Design review of a minibinder against YhbY

This site on YhbY, a bacterial RNA-binding protein involved in ribosome assembly, mixes hydrophobic side chains with basic and acidic patches, and much of it lies in loops. A binder has to cover the nonpolar surface while accommodating both kinds of charge and exposed backbone.

Target sequence: MGLRGKQTRYLRGLGNRLKPVVTVGKSGVTESTVASVQAALEDHELIKVRLLDSVEGDRKAIGPELAERAGAELVQVLGRTVLLFRPWPESPERGPSIVLPD

Starting binder, 94 residues: DDDDLQNLEVQARLDFQAVARWLRSGRATLEEALRRLRRPQERKAERASPRIRRIIEEVFREGREFFERNAGRGGVSEEEAERAARRAVRRAAR

Predicted structure:
Amino acid sequence: MGLRGKQTRYLRGLGNRLKPVVTVGKSGVTESTVASVQAALEDHELIKVRLLDSVEGDRKAIGPELAERAGAELVQVLGRTVLLFRPWPESPERGPSIVLPD
Amino acid sequence: DDDDLQNLEVQARLDFQAVARWLRSGRATLEEALRRLRRPQERKAERASPRIRRIIEEVFREGREFFERNAGRGGVSEEEAERAARRAVRRAAR
């Protein structure tokens, strides 16, 4: 179950204006990095992550790994940024899950 | 700071538009949809700077009021929800 094309475009449009809230440093995806992404996704369903130039290892693998470990959809990899989306689960306190366009 | 405000505007647009879509689709009652503009925003406000906290609280209070006033008039379009979010952020940021 992934995002539909129109949903992805909608989220990318919103994401263009986002500023990064998590940075992936030299060591790449660490437990600390994943925890930071998870915490950010608790506050915001759509977040941007920045990858520093000094990141070691396979930069192309970072976005997919973060998405997998955080349980998020990978919306975009653009240069040194990664856009992640994770709708909050349904609960009595939050109400129903988000419905994206289309 | 300015980055936080910019991110808040994006998140507010997402939230307001989601509420509008839920109401138009019939998937949620007004009360259920408005929980999205309360519980998660309270948590964000607790972790924000005092200025951003006041803005978060004001934006989402205005959003709940907006939907309460407008839910019975054939629904709120996504464009109306987007405009409401932008207005709320601009007013709260003054």

Binder helix 1 runs along target Y10, L14 and R17 to K19 and reaches the C-terminal loop around I98. Helix 2 faces target E42 to E45 and W88. All structures and outcomes here are computed predictions, not assay results. Mutations always refer to the binder, and each round is built on and compared with the best design so far.

1. After V10F+R35F+R36F, predicted binding is sharply reduced. Binder V10 sits against target L14, R17 and L18, and binder R36 forms a salt bridge with target E45, while binder R35 only grazes the target. The variant has no reliable pose. Crowding at position 10 or the missing charge pair could be responsible.

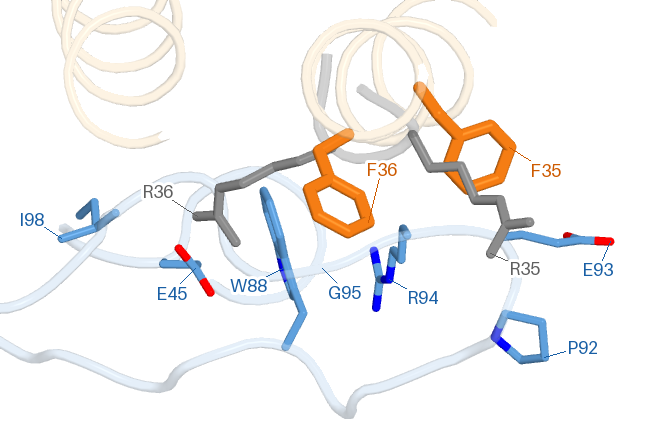
R36F and R35F near target E45, W88 and R94, with old side chains gray, new ones orange and target residues blue. Throughout, dashed lines are the polar contacts of just the one model drawn; the text follows the consensus of the predictions, so the two can differ.

2. With V10M+D15N+R21H, the binder is expected to bind less readily. M10 keeps valine's partners and N15 removes a negative charge near target E45. H21 still touches target V99, but loses arginine's hydrogen bond to that backbone and its packing with L100 and P101. The pose shifts, gaining salt bridges to target E90 but losing polar links to Y10, R17 and L46. No single mutation can be blamed.

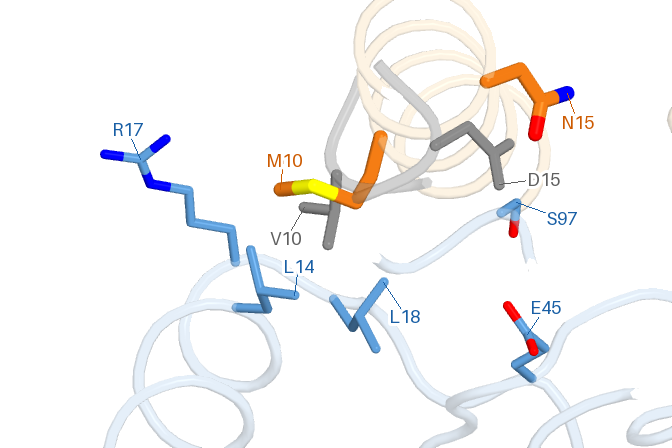
V10M and D15N with target L14, R17, L18, E45 and S97.

3. Against the best design so far, W22P is predicted to make a much poorer binder. Binder W22 lies against target G95, P96 and V99 and hydrogen-bonds to the S97 backbone. Proline cannot donate that bond and may disturb helix 1, though no dependable pose emerges to show either effect.

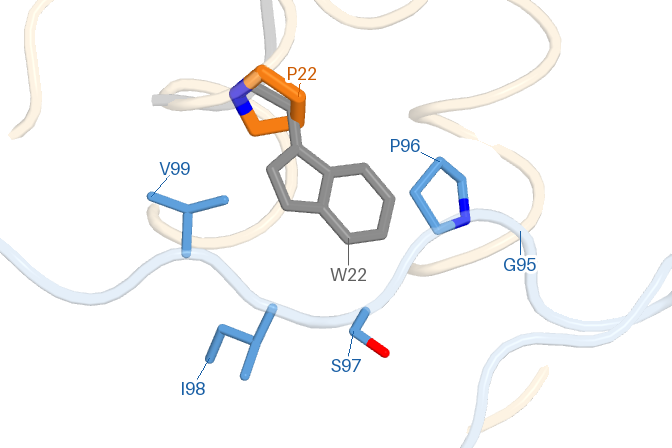
W22P beside target G95 through V99.

4. Modelled binding after A18V+K44D+R47W falls steeply. Binder A18 touches target I98, binder K44 rests against target D43, H44 and W88, and binder R47 pairs with that same D43. The variant cannot be placed with confidence. Removing positive charges and adding a negative one beside an acidic patch is a plausible cause.

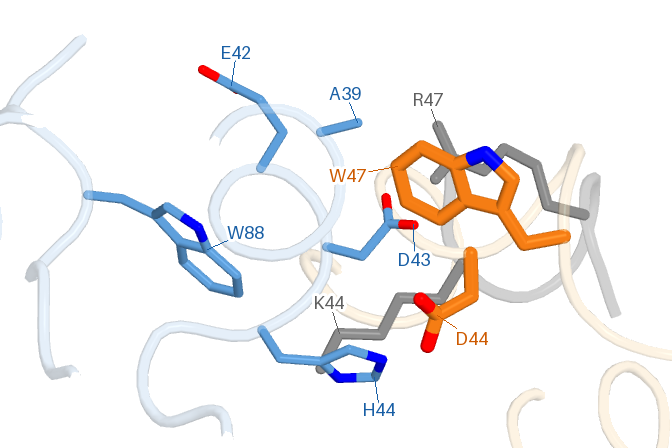
K44D and R47W near target D43, H44 and W88.

5. Carrying D3A+R13V+P40V, the binder is predicted to bind far less readily. The original residues touch target K19, L14, and W88 with R94, respectively. Their replacements yield no trustworthy pose, so it is unclear which contact matters.

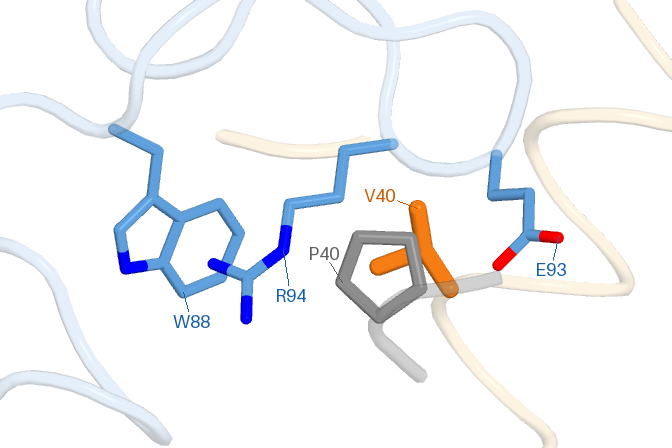
P40V near target W88, E93 and R94.

6. E68R is computed to leave a much poorer binder than the best design so far. Binder E68, on helix 3, has no stable contact with the target, yet reversing its charge leaves the complex without a reliable pose. The contacts do not explain this.

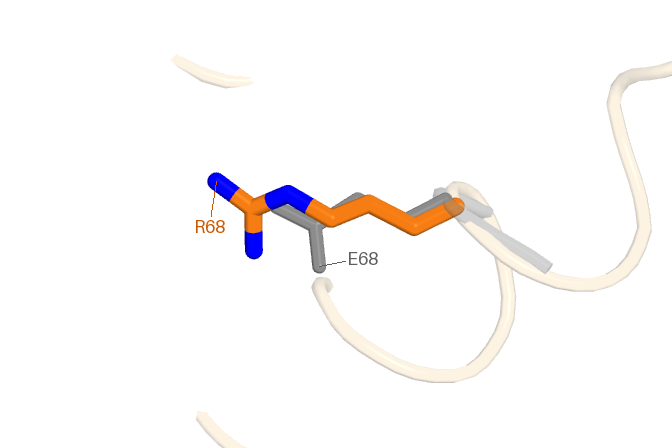
E68R, with no target residue close enough to draw.

7. After W22V, predicted binding is greatly reduced, and the pose is uncertain. Like proline, valine lacks the broad ring and hydrogen-bond donor that tryptophan presents to the target loop around S97. Both results suggest that the starting design relies on these contacts.

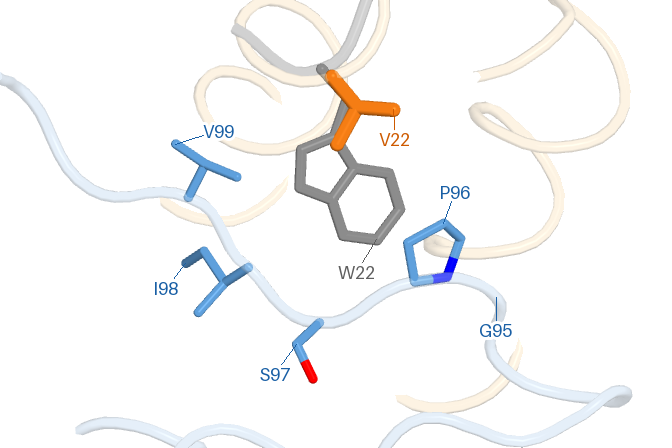
W22V beside target G95 through V99.

8. With P40R, the binder is expected to bind more readily, and the mutation is carried forward. Proline touches target W88 and R94. Arginine keeps W88, reaches I98 and forms a salt bridge with E45, which plausibly suits this mixed acidic and nonpolar patch. Binder R43 also gains a salt bridge to target E42, while binder E9 loses its bridge to target R17 and binder W22 leaves target P96.

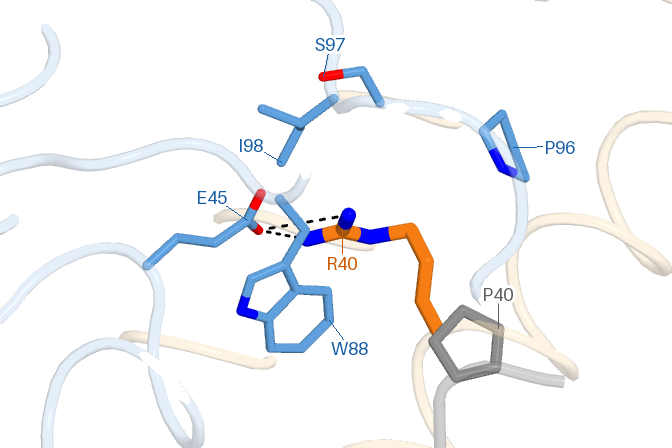
P40R with target E45, W88 and I98.

9. Against this new best design, R21Y is predicted to give a far poorer binder. Binder R21 extends along target V99, L100 and P101 and hydrogen-bonds to the V99 backbone. The variant has no credible pose, but a rigid ring probably cannot reproduce that reach, in keeping with histidine's reduced contacts in round 2.

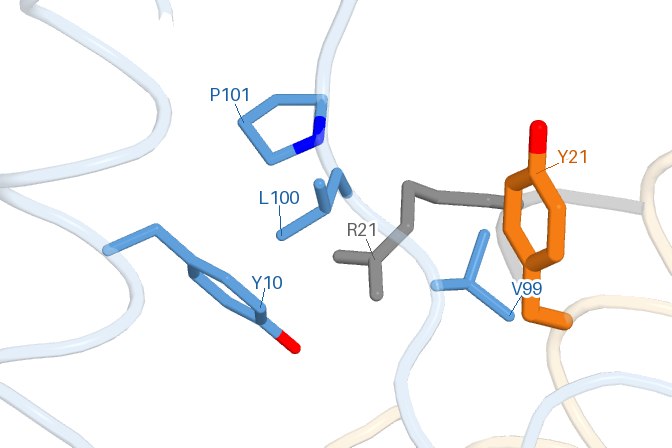
R21Y near target Y10, V99, L100 and P101.

10. Computed binding after N7K+E9A+R13K drops sharply. Binder N7 lies against target L18 and K19 and hydrogen-bonds to the K19 backbone. Binder E9 now only brushes target R17, and binder R13 touches target L14. Losing the asparagine's bond is a reasonable suspect, but the mutations come together and leave the pose unresolved.

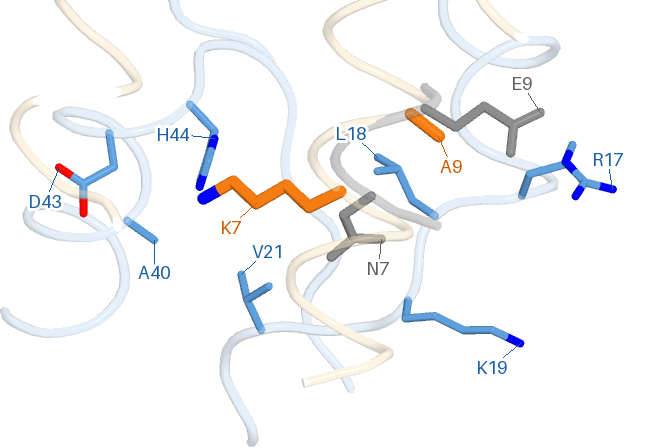
N7K and E9A near target R17, L18 and K19.

11. With L14K, the binder is predicted to bind much less readily. Binder L14 sits among target Y10, L14 and I98. No reliable pose results, and the likely reason is the cost of burying a charge in this hydrophobic cluster.

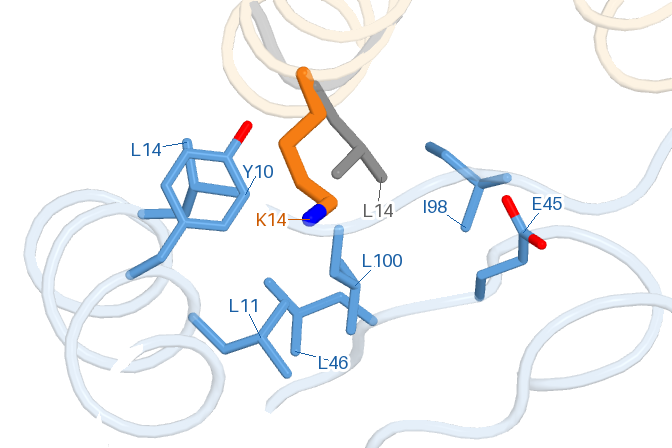
L14K among target Y10, L11, L14 and I98.

12. Relative to the best design so far, R43Y is modelled as a far poorer binder. Binder R43 engages target E42 through a salt bridge and a backbone hydrogen bond, and lies against target W88 and R94. Tyrosine cannot keep the charge pair, which may explain the loss, although its own placement is uncertain.

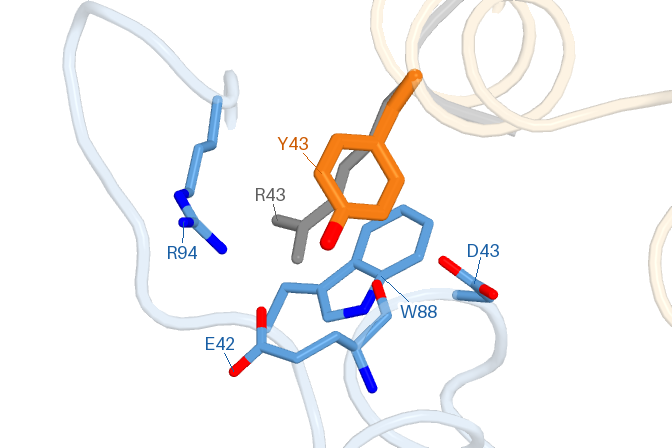
R43Y with target E42, D43, W88 and R94.

13. After N7V, predicted binding is strongly reduced, with no dependable pose. Valine's side chain cannot make asparagine's hydrogen bond to the target K19 backbone. This isolates position 7 and supports the suspicion from round 10 that a short amide fits here.

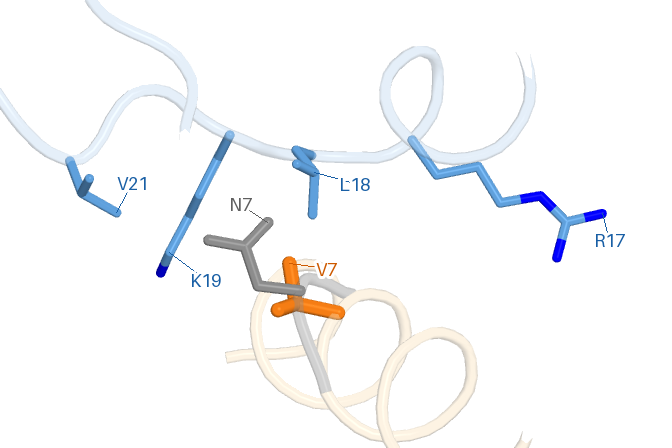
N7V near target R17, L18, K19 and V21.

14. With R13Q, the binder is expected to bind more readily, and the mutation is kept alongside P40R. Glutamine preserves the contact with target L14 and adds a hydrogen bond to target R17. A neutral acceptor is presumably a better neighbour for that arginine than another positive charge. Binder R39 also gains a salt bridge to target E90, and binder R40 a hydrogen bond to target S97.

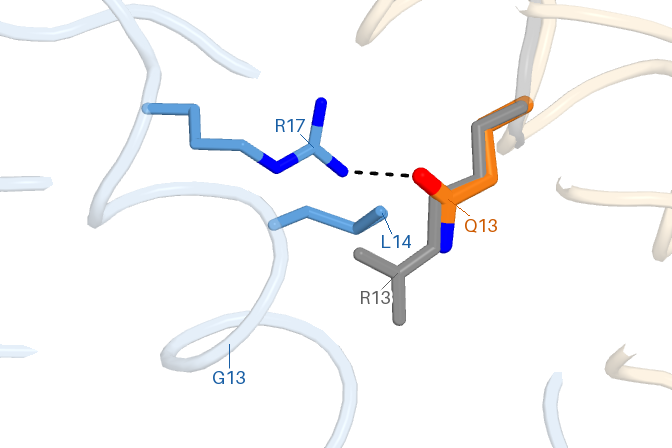
R13Q beside target G13, L14 and R17.

15. Against the best design so far, E42A+K44Y+E68R is predicted to leave binding about the same, and it is not kept. Binder Y44 touches target W88 as lysine does, while binder positions 42 and 68 make no lasting contact before or after. E68R is tolerated here, so its cost in round 6 seems to depend on the surrounding sequence.

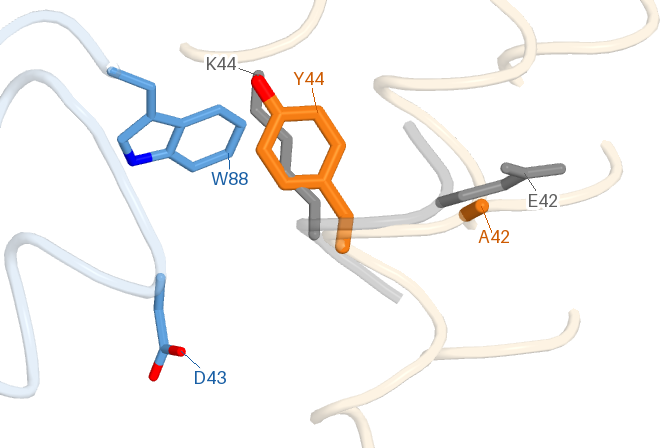
K44Y and E42A, shown with target D43 and W88.

16. After W22P+R40P+K44Y, predicted binding improves, and all three mutations are kept. Binder W22 by now touches only target V99, as P22 does, which may explain why proline is tolerated here but not in round 3. Restored P40 keeps target W88 but gives up E45, S97 and I98, while binder R36 takes over the E45 salt bridge and I98 contact. Binder position 44 moves from target W88 to H44. Salt bridges to target E42 and E90 are lost, and no one mutation can take credit for the net gain.

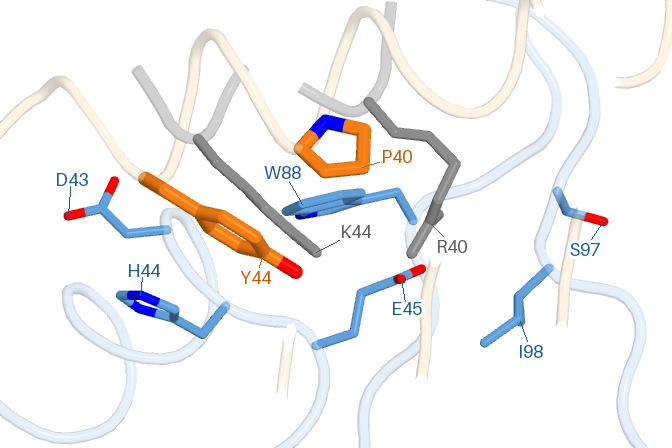
R40P and K44Y with target H44, E45, W88 and I98.

The best design overall comes from round 16. It differs from the start by R13Q+W22P+K44Y and is predicted to bind far better, with a confidently modelled interface.

Final sequence: DDDDLQNLEVQAQLDFQAVARPLRSGRATLEEALRRLRRPQERYAERASPRIRRIIEEVFREGREFFERNAGRGGVSEEEAERAARRAVRRAAR

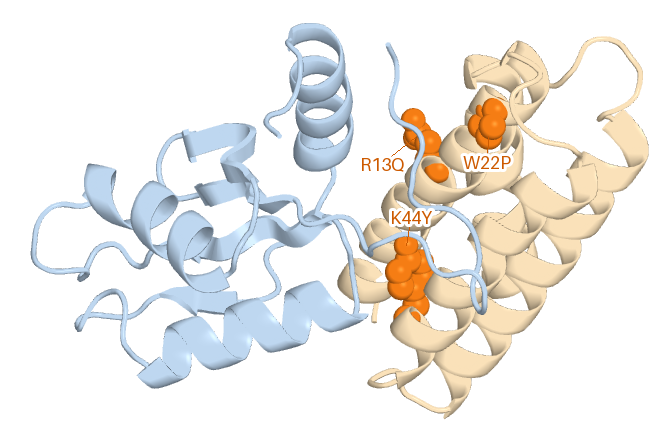
The final complex, with the target pale blue, the binder pale orange and side chains that differ from the start as orange spheres.

On binder helix 1, the predictions favor a nonpolar centre flanked by hydrogen-bonding side chains. Binder V10, L14 and A18 cover target Y10, L14, L18 and I98. Around them, binder N7 bonds to the target K19 backbone, neutral Q13 to target R17, and long R21 to the target V99 backbone. Single mutations support the choices at positions 7, 13, 14 and 21.

On helix 2, the predictions favor arginines facing the acidic patch: one at position 36 or 40 to pair with target E45, with binder R43 and, less certainly, R47 near target D43. Binder P22 and Y44 are supported only in combination. The changes to avoid are a charge at binder position 14, loss of the amide at 7, aromatic rings at 21 or 43, and removal of W22 while it still hydrogen-bonds to the target loop.